User: What chemical problem does the Fe-S cluster assembly iron-binding protein IscA, from Pseudonocardiaceae, pose for this nanobody?

Target: MTARRAPEGRTVLDIDETAISAIKELTDAAGVAPRGGLRIARTPDQRFDLSIAARPGGDDEVVTSEDGARVFLEPRAAEVLSEKVLDVRTDDDGRFHFGVYPKL

Starting nanobody: QWQLVESGGGLVQAGGSLRLSCTASGFTFSSQVMGWYRQTAGNEREWVAFIKTNGGTYYADSVKGRFTISRDNAKNTVYLQMNSLKPEDTAVYYCATIIYLDDGKQSWGQGTPVTVSS

A model of the two together, with the target as the first chain:
């Protein structure tokens, strides 16, 4: 298990290995690998919009896993998701549902 | 509808132990990251421990070495074994899923109170 933390107390979003696998599957299926990624944006109503994107938005923070999966964080999402771990569950229909929990 | 039910809280003296249980229904438990949180009066809920689907565990620093999270997928149940309890562990303990980004929601139980006397 690899721990990472940003200088001056902000820790970059960590991506769990199960989420890495899901992102790679989704980006391959969408035809945007290897440069594409999961884009996460904060909506005005304090929710998140998730999409598979070919490239980051202009101001996005890009998080790349050790295995090359990419997450593009719109600036407000990057702030809210700092110090979190991105994980995923797969439902009975095979759909991915991404979620977060705190990290140390 | 997803339901989580905690049990096992109570009164215990400092240095004692309790085991909390949380039984889930209405979803595929084995595919869920599950966690325990706690809340003291006047404060936000703080996370305590998480257990991943592969069995990997994470703990807040304040409980490392004293608390153990575990799961029994056959019983749809997650446990929190709390040893060497301190008065500062006094809180209502909640079991929860992680927060899902697609709807911003998190499933919670009703909470089970734990009081640790000095």
């Amino acid at each position: 298990m690899t721990a990472r933390r940003a200088p001056e107390g902000r820790t970059v979003l960590d991506i769990d290995e199960t989420a890495i696998s899901a992102i790679k599957e989704l980006t391959d299926a969408a035809g945007v690998a290897p440069r594409g990624g999961l884009r996460i944006a904060r909506t005005p109503d304090q929710r998140f919009d998730l999409s598979i994107a070919a490239r980051p938005g202009g101001d996005d923070e890009v998080v790349t896993s050790e295995d090359g999966a990419r997450v593009f964080l719109e600036p407000r999402a990057a702030e809210v998701l700092s110090e979190k771990v991105l994980d995923v569950r797969t439902d009975d229909d095979g759909r991915f549902h991404f979620g977060v929990y705190p990290k140390l | 509808q997803w339901q989580l039910v905690e049990s096992g809280g109570g009164l215990v003296q400092a240095g004692g132990s309790l085991r909390l249980s949380c039984t889930a229904s209405g979803f595929t438990f084995s595919s869920q990251v599950m966690g325990w949180y706690r809340q003291t009066a006047g404060n936000e809920r703080e996370w305590v421990a998480f257990i991943k689907t592969n069995g990997g565990t994470y703990y807040a620093d304040s409980v490392k070495g004293r608390f153990t999270i575990s799961r029994d997928n056959a019983k749809n149940t997650v446990y929190l074994q709390m040893n060497s309890l301190k008065p500062e562990d006094t809180a209502v303990y909640y079991c929860a899923t992680i927060i899902y980004l697609d709807d911003g929601k998190q499933s919670w139980g009703q909470g089970t109170p734990v009081t640790v006397s000095s």

Model: The site consists mostly of strands, where hydrophobic side chains lie among charged ones. A binder must cover the former without leaving polar groups buried and unpaired. All structures and outcomes here come from computation, not from an assay. Numbering is sequential along each chain, rather than by an antibody scheme.

User: Taking the starting nanobody as the reference, what does Tyr58Phe+Ile98Leu+Tyr100Phe do to its affinity?

Model: It lowers predicted affinity. In the reference, CDR2's Tyr58 and CDR3's Ile98 rest on target Tyr101, while Tyr100 covers target Arg89, His97 and Gly99. The mutant has no reliable pose, so the damage cannot be traced to the lost hydroxyls or the shifted branch.

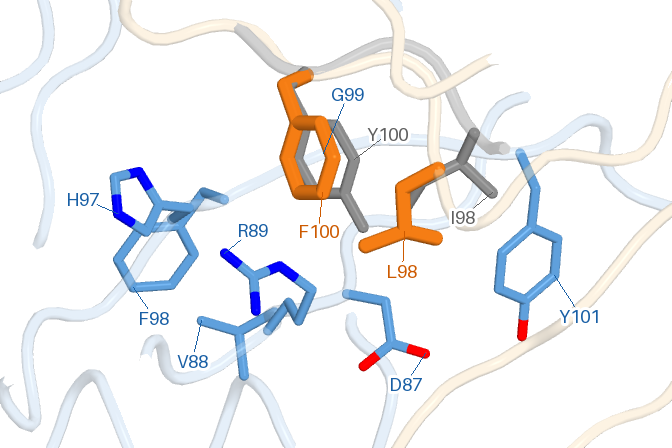
Tyr100Phe and Ile98Leu near target Arg89, His97 and Tyr101, with old side chains gray, new ones orange and target residues blue. Dashes in these pictures mark polar contacts in a single prediction; the text counts only contacts that most of the models share.

User: Should Val33Tyr+Tyr59Ile+Asp103Trp go into affinity maturation?

Model: No, it is predicted to undermine binding. Binder Val33 and Tyr59 only graze the target, and Asp103 makes a backbone hydrogen bond to target Arg47. Two new aromatics may crowd the interface, but the pose is too uncertain to tell.

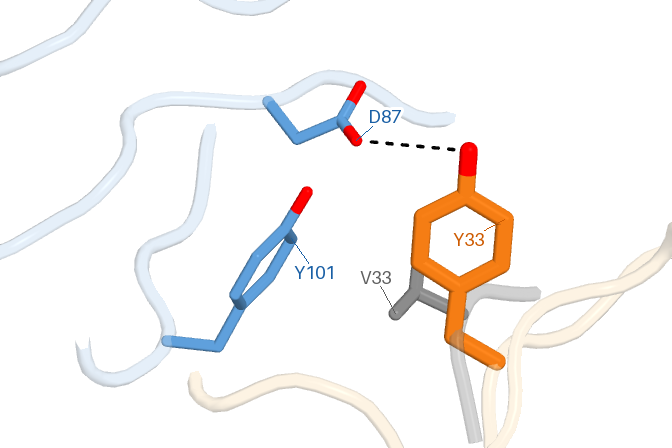
Val33Tyr beside target Asp87 and Tyr101.

User: Would Phe50Met+Asn54Leu+Leu101Gly be worth keeping?

Model: No, modelled binding declines sharply, leaving no dependable pose. Binder Leu101 normally nestles against target Phe48, Leu50 and Val100 and pairs backbones with target Phe98. Glycine removes that hydrophobic side chain and probably loosens CDR3, though the two CDR2 mutations may contribute.

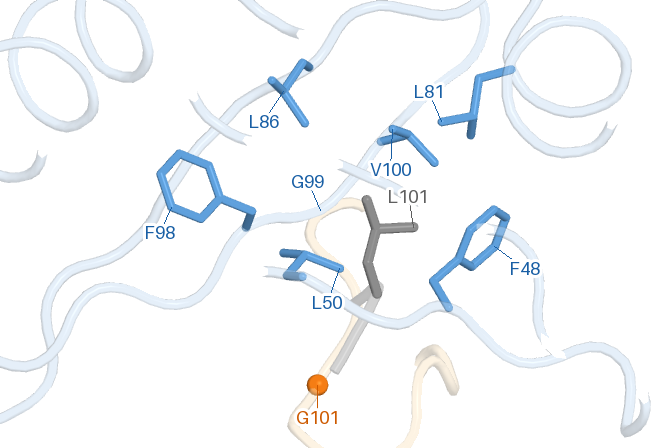
Leu101Gly, overlaid on the reference pose, by target Phe48, Leu50 and Val100.

User: What does Tyr58Met do alone?

Model: Nothing meaningful; predicted affinity holds steady, and the reference stays. Methionine only brushes target Tyr101, where tyrosine packs, suggesting that this ring contact is dispensable.

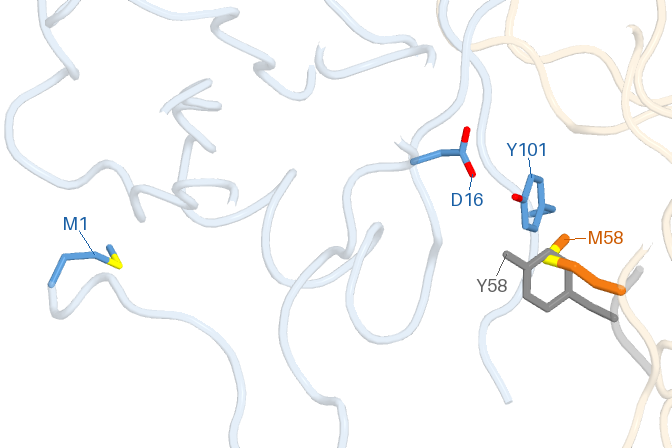
Tyr58Met near target Asp16 and Tyr101.

User: Should Phe50Tyr+Tyr58Arg go forward?

Model: Yes, it boosts predicted binding and becomes the reference. Binder residue 50 keeps target Tyr101 but trades Pro102 for Leu104, and residue 58 shifts from target Tyr101 to Leu104. Covering that leucine may help, though neither mutation can be credited alone.

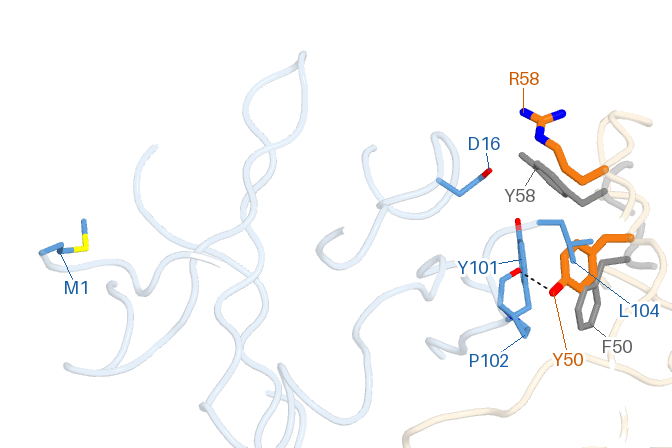
Phe50Tyr+Tyr58Arg by target Tyr101, Pro102 and Leu104.

User: Would Gly104Asp be worth adopting?

Model: No, computed binding declines. Neither residue at this CDR3 position holds a steady target contact, so contacts do not explain it. The loop may need glycine's backbone freedom.

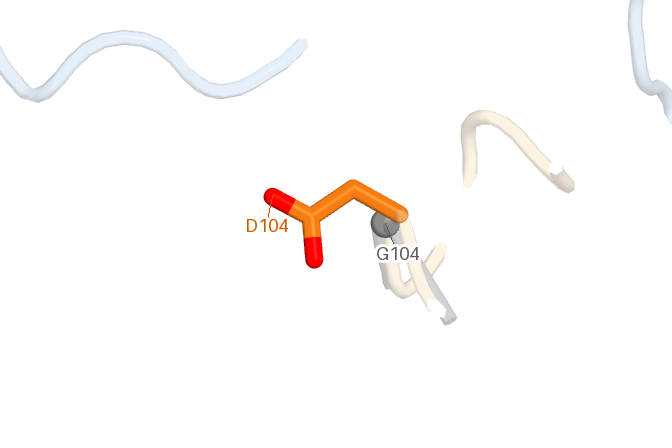
Gly104Asp, with no target residue close enough to draw.

User: How does Ile99Tyr affect affinity?

Model: It raises predicted affinity and joins the reference. The backbone hydrogen bond to target Val100 persists, and the ring adds packing on target Phe48 and Val100. That extra hydrophobic burial plausibly outweighs binder Tyr50 losing target Leu104.

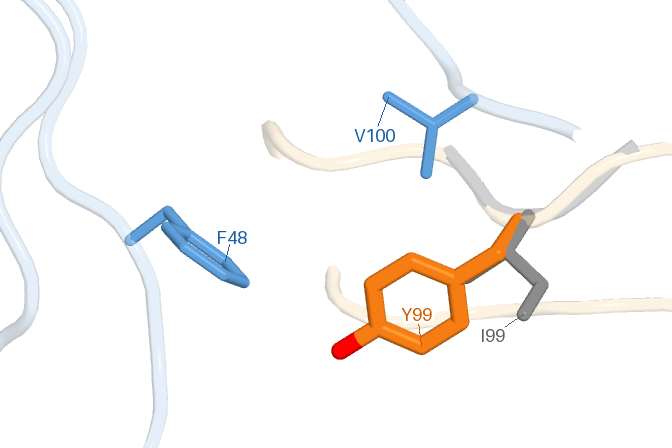
Ile99Tyr beside target Phe48 and Val100.

User: Should Tyr50Phe+Arg58Tyr+Tyr99Pro enter the maturation round?

Model: No, it severely undermines modelled binding, and no trustworthy pose emerges. Two mutations restore starting residues. The third, proline, removes the ring lying on target Phe48 and lacks a backbone NH, which could disrupt pairing with target Val100.

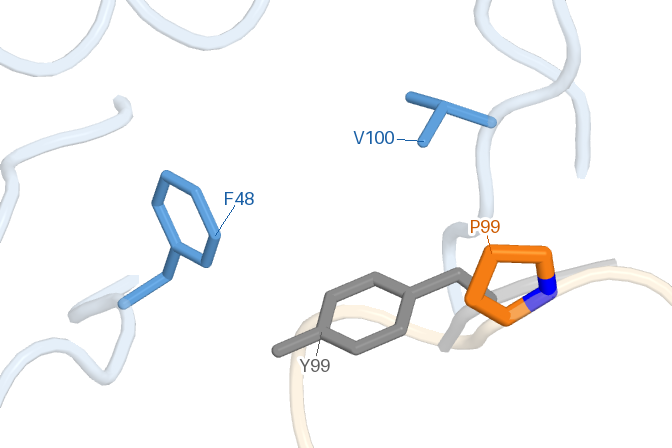
Tyr99Pro beside target Phe48 and Val100.

User: Is Val33Ile+Tyr59Met+Asp103Ile worth keeping?

Model: No, predicted binding declines. CDR1's Val33 now sits against target Asp87 and Tyr101, whereas isoleucine keeps only Asp87. Binder residue 103 loses its bond to target Arg47, and residue 59 its faint touch on target Leu104. Any of these could matter.

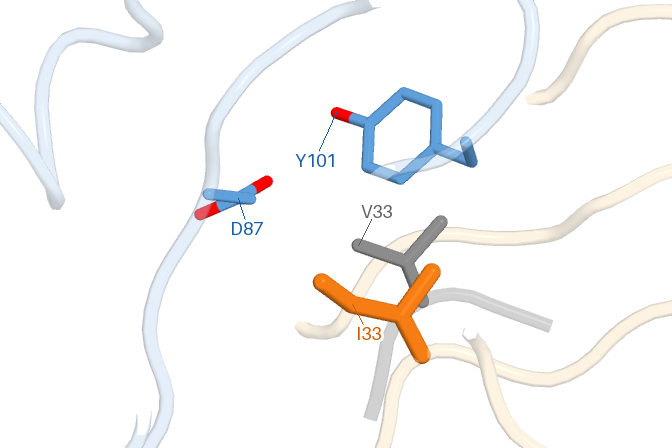
Val33Ile near target Asp87 and Tyr101.

User: What does Ser31Thr+Ile98Gly+Tyr99Glu do?

Model: It greatly lowers computed affinity. Binder Gly98 gains a backbone bond to target Arg89 but gives up packing on target Gly99 and Tyr101. Binder Glu99 keeps target Val100 but loses Phe48, and Thr31 remains peripheral. Stripping hydrophobic cover from CDR3 is the likely cost.

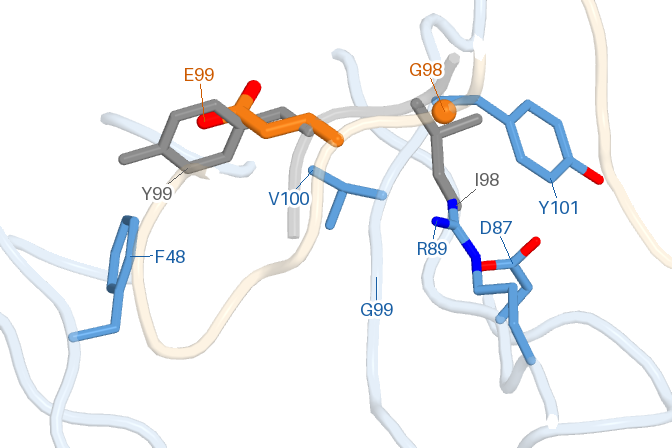
Tyr99Glu and Ile98Gly near target Phe48, Val100 and Tyr101.

User: Should Tyr100Leu be included?

Model: No, it is expected to weaken binding. The tyrosine lies across target Arg89, His97 and Gly99, which leucine merely skims, and binder Trp2 also loses Arg89. A flat ring probably suits the planar arginine and histidine groups better.

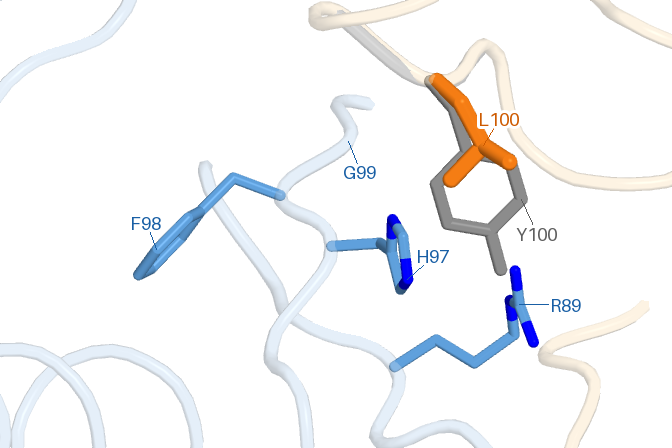
Tyr100Leu by target Arg89, His97 and Gly99.

User: If Phe29Val+Tyr50Phe+Asp103Glu were adopted, would it be worth retaining?

Model: Yes, predicted binding improves, making this the reference. In place of a backbone bond to target Arg47, binder Glu103 forms a salt bridge with target Arg89 and a hydrogen bond with His97, plausibly through its longer reach. Binder Phe50 regains target Pro102, Gln32 meets target Arg89, and Val29 makes no lasting contact. The three contributions are not separated.

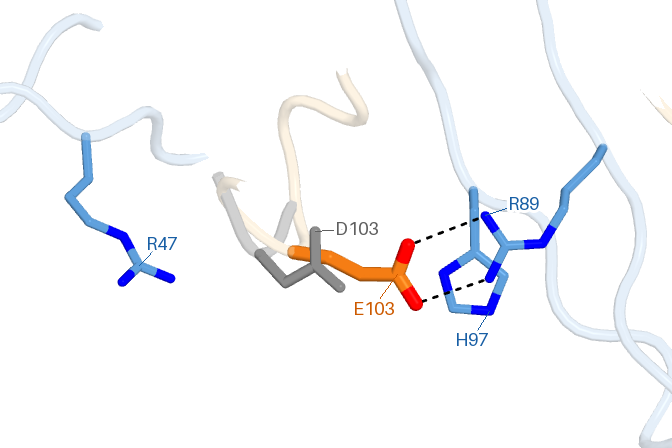
Asp103Glu among target Arg47, Arg89 and His97.

User: What happens to affinity with Gln32Tyr+Tyr99Glu?

Model: It is predicted to fall. Binder Tyr32 adds a hydrogen bond to target Arg89 and residue 99 keeps its backbone pairing, but binder Trp2 loses Arg89 and Leu101 loses target Leu81. Both mutants carrying Glu99 fare worse, hinting that charge is unwelcome near target Phe48.

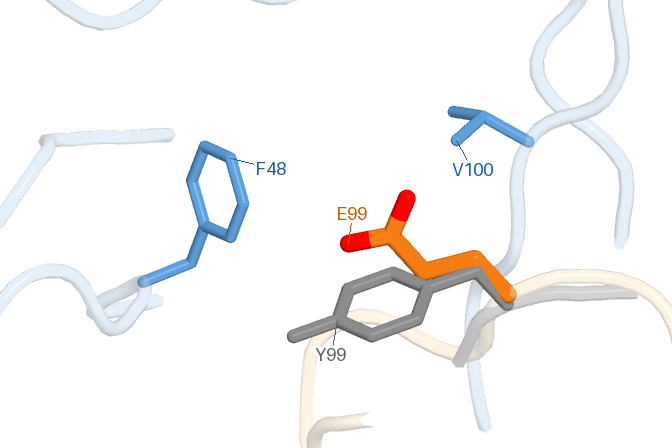
Tyr99Glu beside target Phe48 and Val100.

User: Should Val33Leu go into maturation?

Model: No, it strongly undermines predicted binding. Leucine keeps target Asp87 but swaps Tyr101 for Arg89, while CDR3 gains one contact with target Phe48 and loses others with Gly99 and Leu81. Every larger residue tried here accompanies a decline, suggesting a space sized for valine.

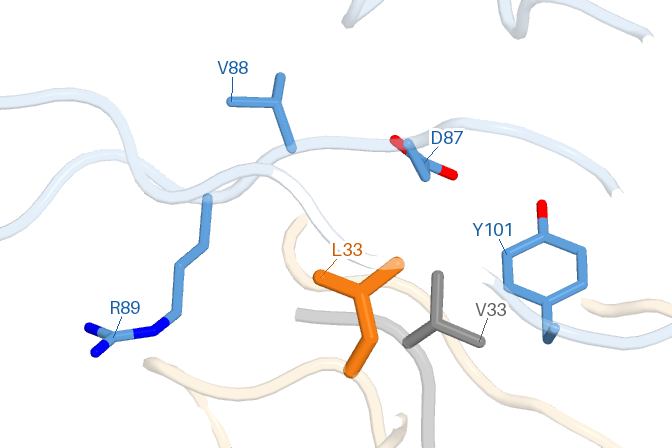
Val33Leu near target Asp87, Arg89 and Tyr101.

User: Would Phe50Ile+Lys52Leu+Arg58Gln be worth keeping?

Model: Yes, modelled binding improves, and it becomes the reference. Binder residue 52 exchanges a salt bridge with target Asp16 for packing on Tyr101, while Ile50 and Gln58 both settle against target Leu104. CDR3 also gains contacts with target Phe48 and Phe98. Hydrophobic cover may be worth more here than the ion pair, though the mutations come together.

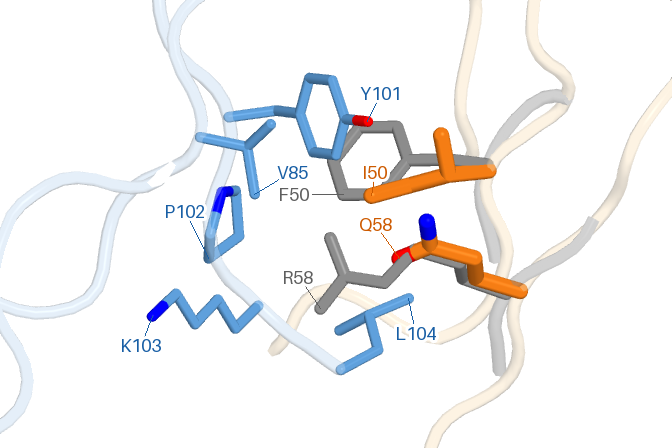
Arg58Gln and Phe50Ile by target Tyr101, Pro102 and Leu104.

User: What does Leu52Val+Tyr100Trp+Leu101Phe do to affinity?

Model: It lowers predicted affinity steeply. Binder Val52 still meets target Tyr101, Trp100 adds target Val88, and Phe101 reaches further, to target Ile40 and Leu86. However, binder Gln32 loses target Arg89, Asp102 its bond to target Phe98, and Glu103 its packing on target His97. The larger rings may displace their neighbours, so touching more need not mean fitting better.

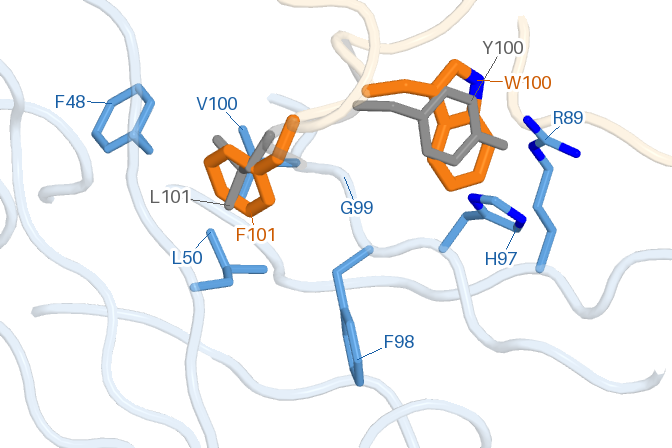
Leu101Phe and Tyr100Trp among target Phe48, Leu50, Arg89 and His97.

User: Which design is best overall?

Model: The one carrying Phe29Val+Phe50Ile+Lys52Leu+Tyr58Gln+Ile99Tyr+Asp103Glu, which has a confidently modelled interface and is predicted to bind far better than the start.

Final nanobody: QWQLVESGGGLVQAGGSLRLSCTASGFTVSSQVMGWYRQTAGNEREWVAIILTNGGTQYADSVKGRFTISRDNAKNTVYLQMNSLKPEDTAVYYCATIYYLDEGKQSWGQGTPVTVSS

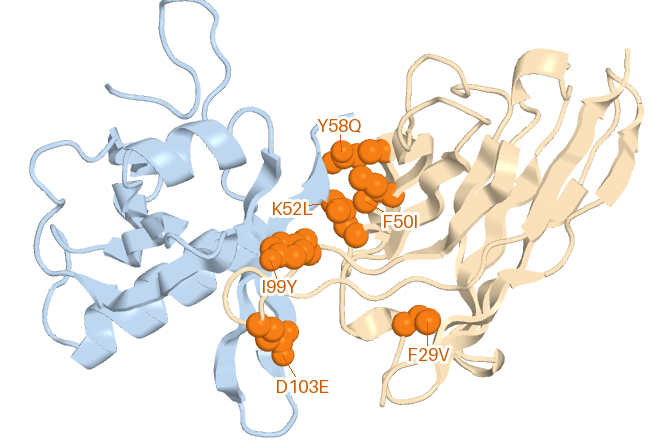
The final complex, with the target pale blue, the binder pale orange and side chains that differ from the start as orange spheres.

User: What does this target want from a binder?

Model: The predictions favor a CDR3 whose residues 99 and 101 pair backbones with target Val100 and Phe98. Around that pairing, they favor hydrophobic Ile98 along the strand, aromatic Tyr99 on target Phe48, and Leu101 against target Phe48, Leu50 and Leu81. Target Arg89 and His97 appear best served by the binder's Tyr100 ring and acidic Glu103, with Asp102 hydrogen bonding to the histidine.

Outside CDR3, they favor a small Val33 and nonpolar cover for target Tyr101, Pro102 and Leu104, supplied by binder Trp47, Ile50 and Leu52. Binder position 58 is more tolerant.

They disfavor enlarging binder residue 33, leucine at 100 and aspartate at 104. On the less certain evidence of combined mutations, they also disfavor glycine at 98 or 101, proline or glutamate at 99, and enlarging 100 and 101 together.